Minibinder design against spore coat protein F

Target, spore coat protein F from Eubacteriales (possibly one domain of it): MSQFSDLDMLYDYEKDASSAAMGYMTLATRSHHGDLRQIYLRLANEATNAHSKVSKLINQSGGIA

Starting binder, 94 residues: MLEEIIKKFKNNSLIKIFIKVHDRAQKLAPENKDPSQLEEFEKFIELVIEAIEEYMKSQEERFKKDKEAAEIYQKIYQNLIKALKEILEIIKKS

Predicted starting complex, target first:
Amino acid sequence: MSQFSDLDMLYDYEKDASSAAMGYMTLATRSHHGDLRQIYLRLANEATNAHSKVSKLINQSGGIA
Amino acid sequence: MLEEIIKKFKNNSLIKIFIKVHDRAQKLAPENKDPSQLEEFEKFIELVIEAIEEYMKSQEERFKKDKEAAEIYQKIYQNLIKALKEILEIIKKS
């Protein structure tokens, strides 16, 4: 019961991190402004790091990531 | 408007909100920015930041259940707020 609740939360976090990483990279490739592009590239990198950390927590909790 | 933005964060649609911010930022040409359009952009950014903060507040019970996961989750949104502020400064400066 509580394991399923915690895992649902971790999958929500994974989805948010994945969506963020893809969105920031998309914005970086569409940006004509160099300063904005660099902000988006930094954010994409940070989001993929967060995704990796959440994926590890899901695996540790018995999920599949 | 604020409630609509909060609904999008509850549905985890970060990409849609950031695309809208980006589209508006690119329309503010650096050469001859209209001061009223810049002011409206600034107000929009502040509204989005407020919506993110309200969304994070709505998730406080989930944050208490798993501190490690909560720190990762909160960092995603803190980075988003930081980026929104940086975008605003870039547009105001250019």

The site on the target was mostly helical, with a nonpolar face including Met9, Tyr13, Tyr24, Leu27, Tyr40 and Leu43, charged Arg42 and Glu46, and a loop carrying His32 and His33. The starting binder met it mainly through its second and fourth helices. Every structure and binding outcome here was computed, and none was measured. A swap was carried forward only where it is described as kept.

Step 1. Consider proline 30 to aspartate. It was predicted to help binding and was kept. Pro30, in the second helix, had no stable partner, whereas Asp30 hydrogen-bonded to target His33. Binder Gln26 and Ala29 also reached the histidine loop, which may have outweighed losses elsewhere, including binder Arg62's salt bridge to target Asp12.

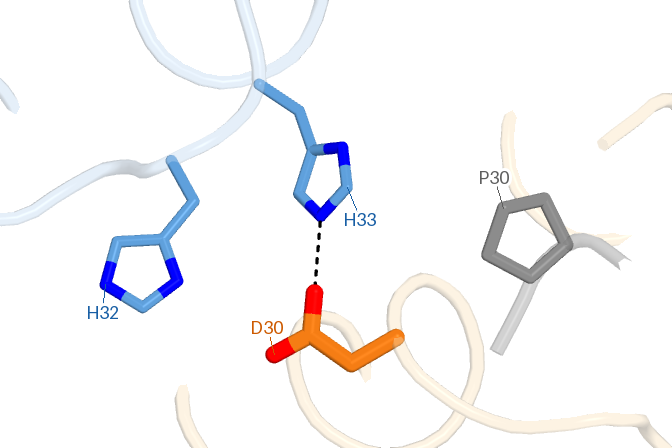
Proline 30 to aspartate near target His32 and His33, with the old binder overlaid on the new pose (old side chain gray, new orange, target residues blue). Each close-up shows one of several predicted models, with close polar atoms joined by dashes; a bond that most other predictions lack is treated as absent in the text.

Step 2. According to the prediction, glutamine 26 to leucine with lysine 65 to asparagine bound worse than the best design so far. Leu26 could not replace glutamine's hydrogen bond to the target His32 backbone, and binder Ala29 and Asp30 lost target His33. Loop position 65 made little contact either way, so position 26 seemed the likelier cause.

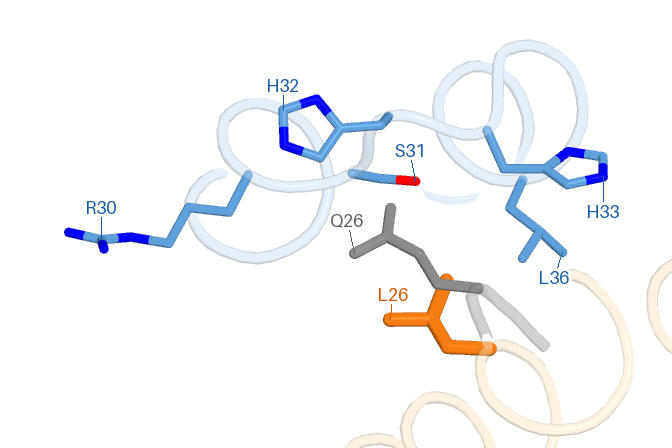
Glutamine 26 to leucine beside target His32, His33 and Leu36.

Step 3. Swaps: glutamine 26 to methionine and isoleucine 90 to methionine; predicted standing: far below the best design so far. Met26 lay against target His32 and His33 without the backbone hydrogen bond, while Met90 retained target Asp35 and Leu36. The missing bond may have mattered, but neither swap was isolated.

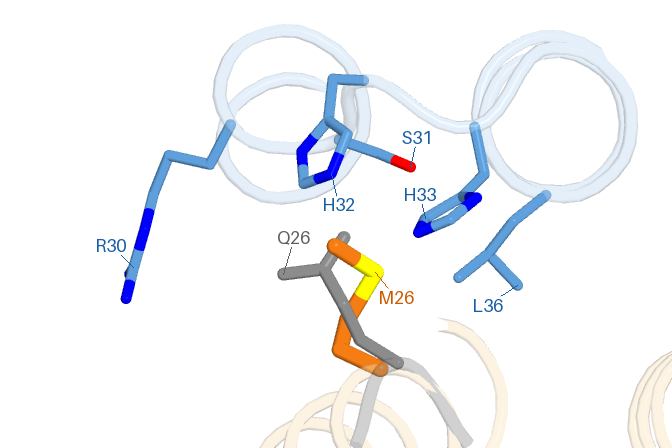
Glutamine 26 to methionine beside target His32 and His33.

Step 4. Consider alanine 69 to leucine. It helped modelled binding and was kept. In the fourth helix, Ala69 had reached only target Tyr13, and Leu69 added Met9, Leu10 and Leu57. The larger side chain probably filled a hydrophobic hollow that alanine left open.

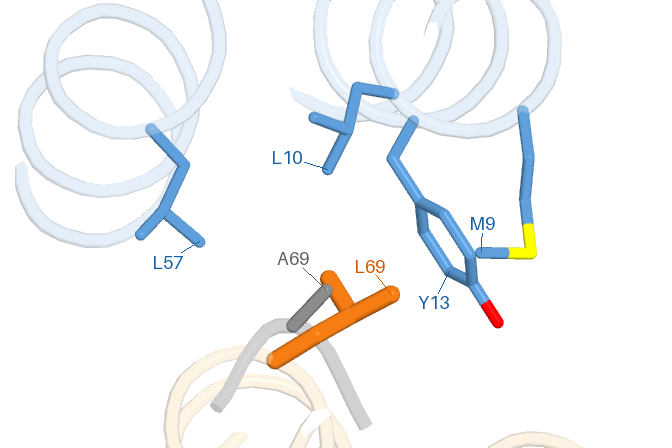
Alanine 69 to leucine among target Met9, Leu10, Tyr13 and Leu57.

Step 5. By the prediction, the alanine 29 to leucine variant bound about as well as the best design so far. Leu29 held target His33 and added Leu36, but binder Ile90 lost that same leucine, perhaps an even trade.

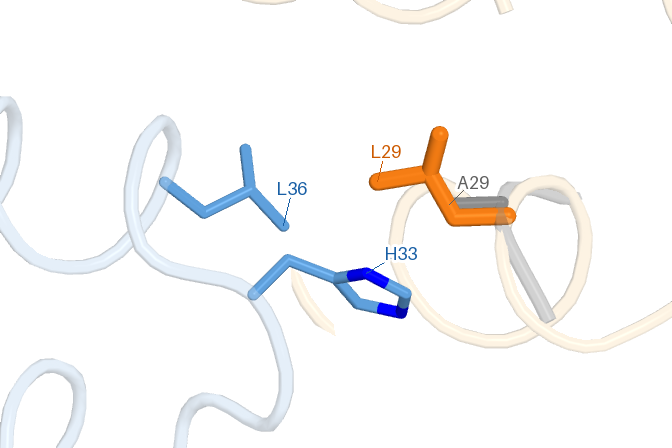
Alanine 29 to leucine near target His33 and Leu36.

Step 6. Swaps: glutamine 26 to leucine and arginine 62 to leucine; predicted standing: below the best design so far. Position 62, in the third helix, stayed against target Met9. Position 26 lost its hydrogen bonds to the backbone of target Arg30 and His32, and binder Asp30 again lost target His33, suggesting that this region favored polar partners.

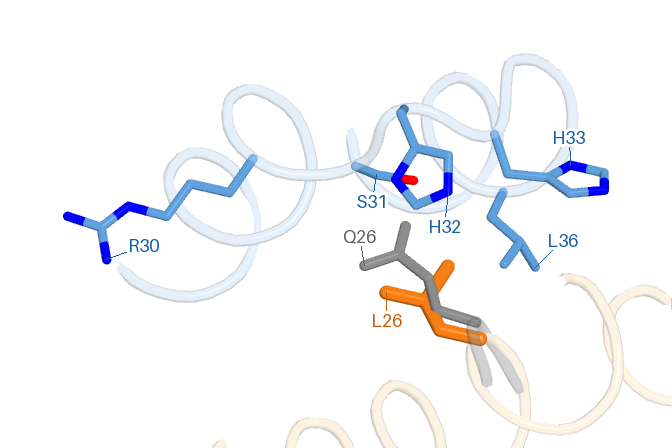
Glutamine 26 to leucine beside target Arg30, Ser31 and His32.

Step 7. Take leucine 80 to phenylalanine. It was predicted to hurt binding badly. Leu80, in the fourth helix, had rested on target Leu43, while Phe80 only grazed target Tyr24. The rigid ring probably fitted this space poorly.

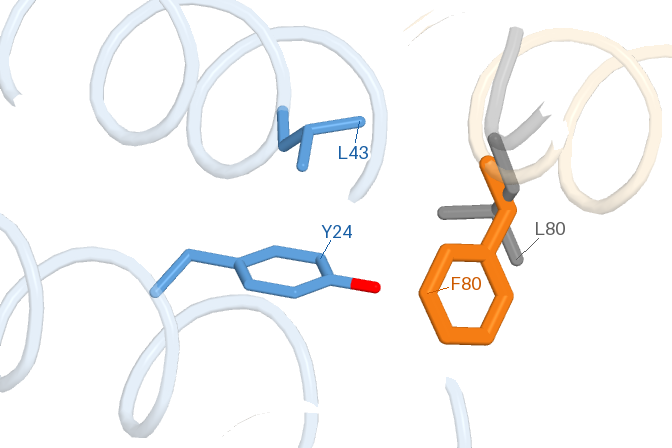
Leucine 80 to phenylalanine near target Tyr24 and Leu43.

Step 8. According to the prediction, the alanine 83 to tyrosine variant bound far worse than the best design so far. Ala83 had touched target Leu43, and Tyr83 added Ile39, Arg42 and a hydrogen bond to Glu46. These gains did not explain the result, though crowding was possible.

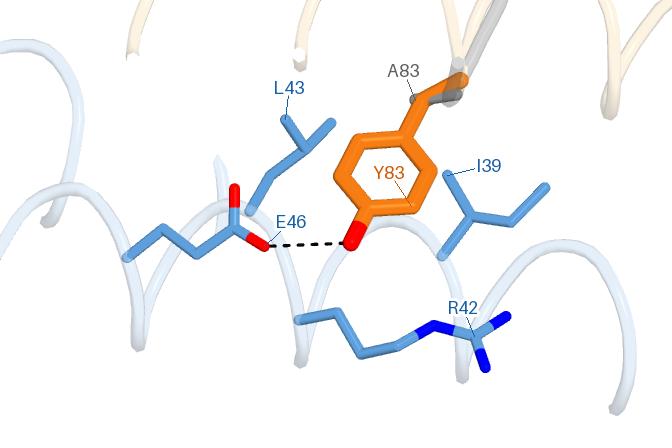
Alanine 83 to tyrosine among target Ile39, Arg42, Leu43 and Glu46.

Step 9. Swap: glutamate 86 to leucine; predicted standing: far below the best design so far. Glu86 had formed a salt bridge with target Arg42, whereas Leu86 only brushed that arginine and target Ile39. Losing the charge pair with little packing in return was the likely cost.

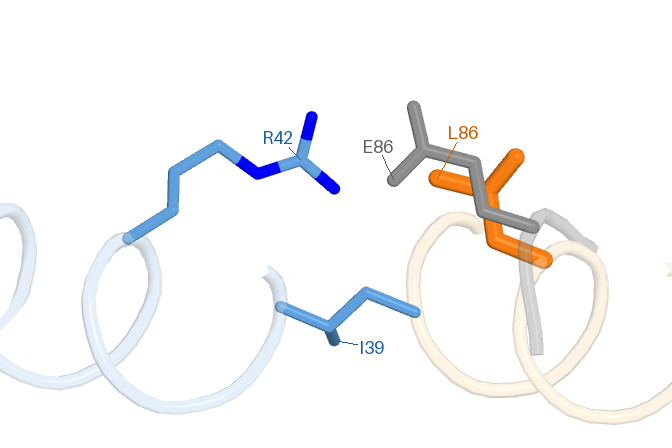
Glutamate 86 to leucine near target Ile39 and Arg42.

Step 10. Consider glutamine 59 to tryptophan. It hurt computed binding. In the third helix, Gln59 had skimmed target Tyr13, and Trp59 leaned on target Met9 instead. Nothing in those contacts accounted for the decline.

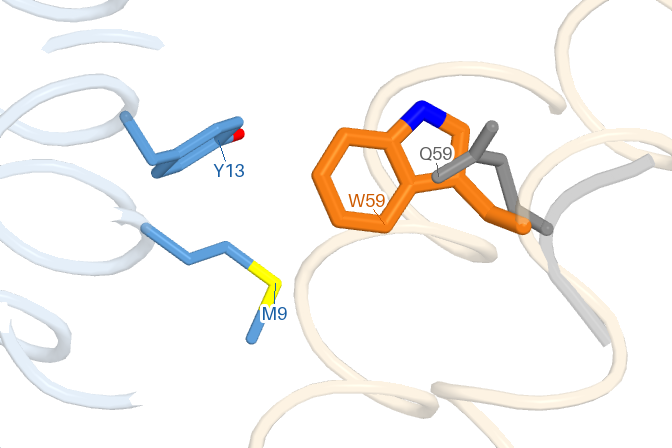
Glutamine 59 to tryptophan near target Met9 and Tyr13.

Step 11. As modelled, the isoleucine 72 to tryptophan variant bound worse than the best design so far. Trp72 retained target Ala50, Lys53 and Val54 and added Tyr13. However, binder Glu68, Leu69 and Ile76 lost target Leu57, Met9 and Ala50 respectively, as though the bulky ring displaced its neighbors.

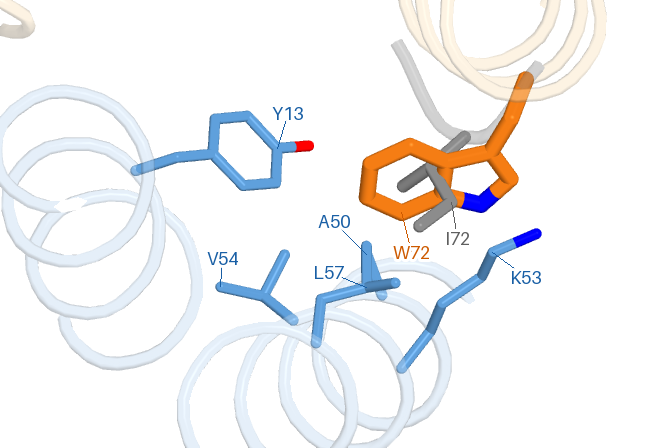
Isoleucine 72 to tryptophan among target Tyr13, Ala50, Lys53 and Val54.

Step 12. Swap: phenylalanine 18 to lysine; predicted standing: about level with the best design so far. Phe18 had contacted target Tyr24 and Leu43. Lys18 retained only the tyrosine but hydrogen-bonded to it, possibly offsetting packing lost here and at binder Ile15 and Ile90.

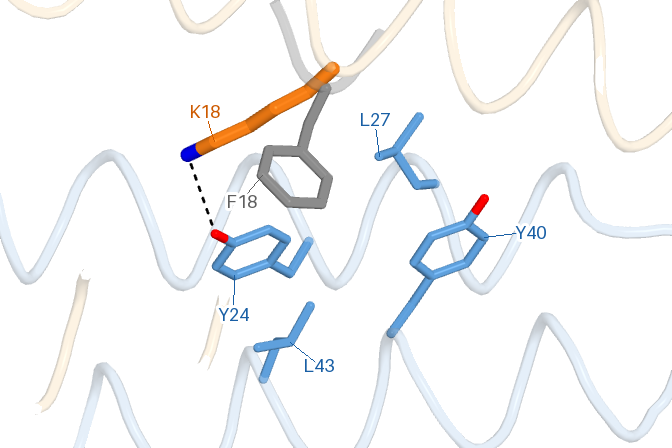
Phenylalanine 18 to lysine near target Tyr24 and Leu43.

Step 13. Take isoleucine 15 to valine with phenylalanine 18 to alanine. The pair was predicted to help binding, and both were kept. Val15 held target Gly23 but left Tyr24, and Ala18 held target Tyr24 but left Leu43. Binder Asn12, Ile19 and Ile87 gained target Ser19, Leu27 and Tyr40 respectively. Together, the smaller side chains may have let the second helix settle closer.

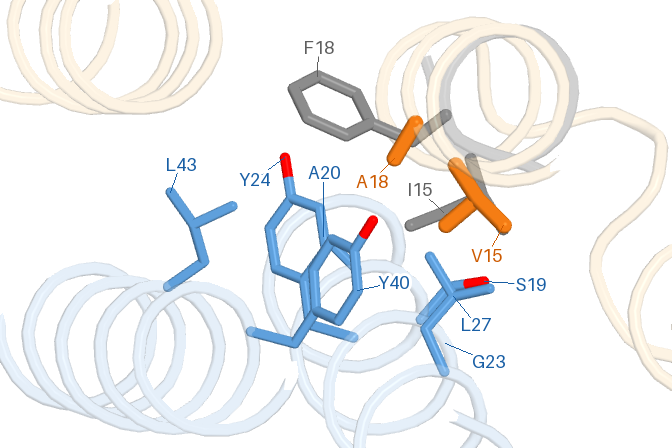
Isoleucine 15 to valine and phenylalanine 18 to alanine near target Gly23, Tyr24 and Leu43.

Step 14. According to the prediction, the aspartate 66 to leucine variant bound far worse than the best design so far. Asp66 had no lasting target contact, while Leu66 reached target Asp6 and Met9. The contacts offered no explanation, but aspartate may have supported the binder's own loop.

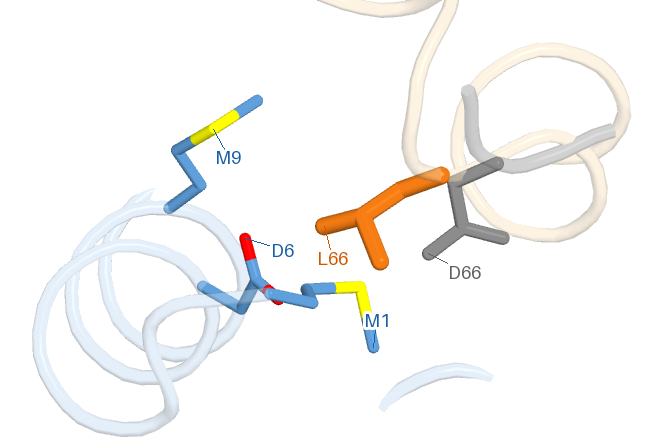
Aspartate 66 to leucine near target Met1, Asp6 and Met9.

Step 15. Swap: tyrosine 73 to serine; predicted standing: roughly equal to the best design so far. Tyr73 had lain against target Tyr13, and Ser73 found no consistent partner, so that aromatic contact appeared dispensable.

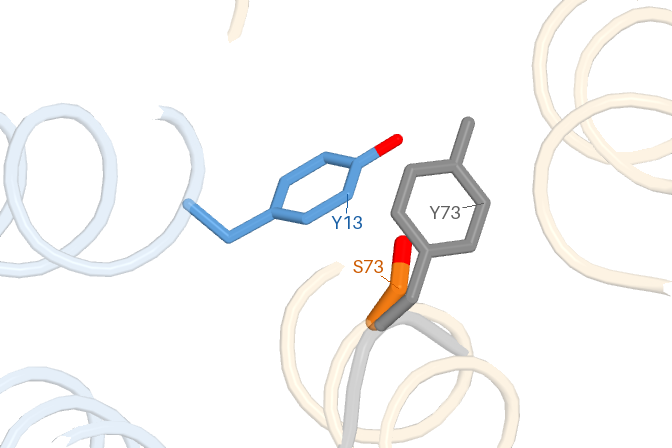
Tyrosine 73 to serine near target Tyr13.

Step 16. Consider valine 15 to threonine with leucine 80 to glutamate. The pair hurt modelled binding severely. Thr15 shifted from target Gly23 to Ser19 and Ala20, hydrogen-bonding to the latter's backbone. Glu80 bonded to target Tyr24, which leucine had only grazed. The contacts gained in step 13 vanished, and burying polar groups may have cost more than the new bonds returned.

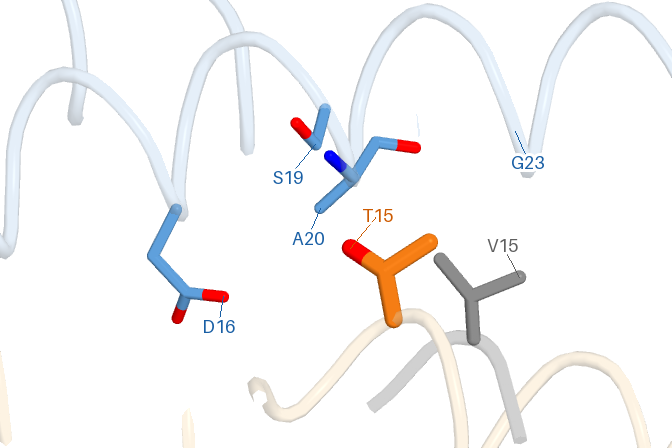
Valine 15 to threonine near target Ser19, Ala20 and Gly23.

Step 17. By the prediction, alanine 18 to phenylalanine with aspartate 66 to leucine bound far worse than the best design so far. Ala18 had touched target Tyr24, but the new complex was too uncertain for its contacts to be read. Leu66 had already fared poorly alone, leaving the restored ring's share unclear.

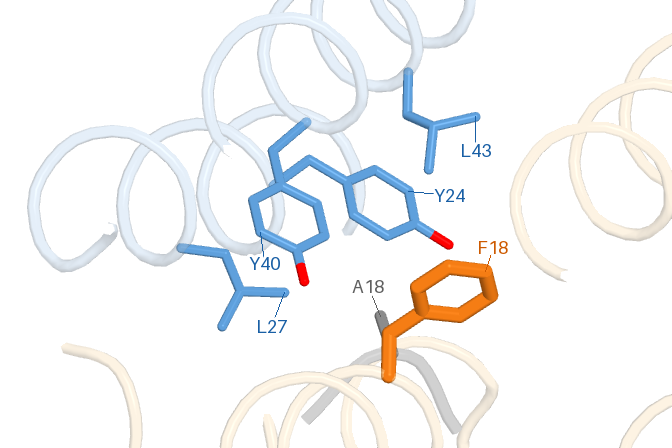
Alanine 18 to phenylalanine with target Tyr24, Leu27, Tyr40 and Leu43.

Step 18. Swap: isoleucine 19 to alanine; predicted standing: above the best design so far, so it was kept. Ile19 had pressed on target Leu27, which Ala19 hardly reached. Binder Gln26 regained a hydrogen bond to the target Arg30 backbone, lost in step 13, so less bulk may have seated the second helix better.

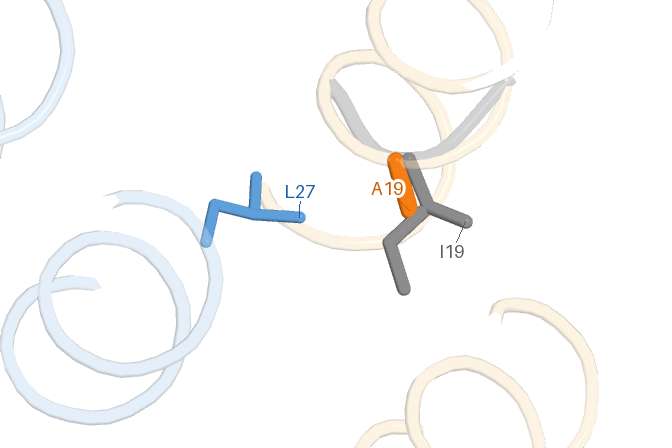
Isoleucine 19 to alanine beside target Leu27.

Step 19. Take alanine 25 to isoleucine with isoleucine 72 to tryptophan. The pair was predicted to hurt binding greatly. Ile25 firmed up a faint contact with target Leu36, but Trp72 lost target Val54, and binder Gln26 lost its backbone bonds to target Arg30 and His32. Added bulk at either position could have contributed.

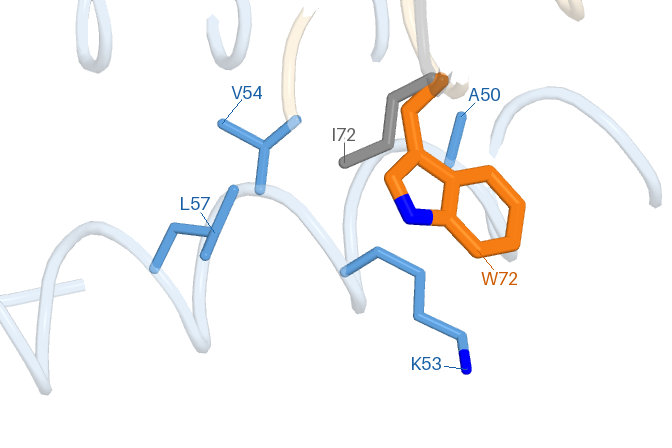
Isoleucine 72 to tryptophan near target Ala50, Lys53 and Val54.

The best design overall carried Val15, Ala18, Ala19, Asp30 and Leu69, had a confidently modelled interface, and was predicted to bind far better than the start: MLEEIIKKFKNNSLVKIAAKVHDRAQKLADENKDPSQLEEFEKFIELVIEAIEEYMKSQEERFKKDKELAEIYQKIYQNLIKALKEILEIIKKS

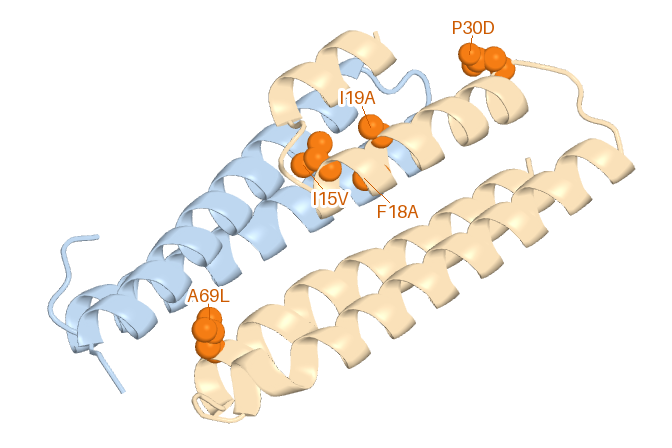
The final complex, with the target pale blue, the binder pale orange and the changed side chains as orange spheres.

The predictions favored polar partners for the target's histidine loop. In the final model, binder Asp30 hydrogen-bonded to target His32 and His33, and binder Gln26 to the nearby backbone. Every variant replacing Gln26 fared worse, though each carried a second swap. Facing target Gly23, Tyr24 and Leu27, the predictions favored small side chains at binder positions 15 and 18 (improved as a pair) and 19, beside the unchanged His22, which bonded to target Tyr40.

Along the binder's fourth helix, they favored leucine at 69 for the patch around target Tyr13, aliphatic Ile72 and Leu80, small Ala83, and acidic Glu86 opposite target Arg42. They disfavored the large aromatics tried at binder positions 59, 72, 80 and 83, and leucine in place of Asp66 or Glu86. Extra contact was no guarantee of better predicted binding.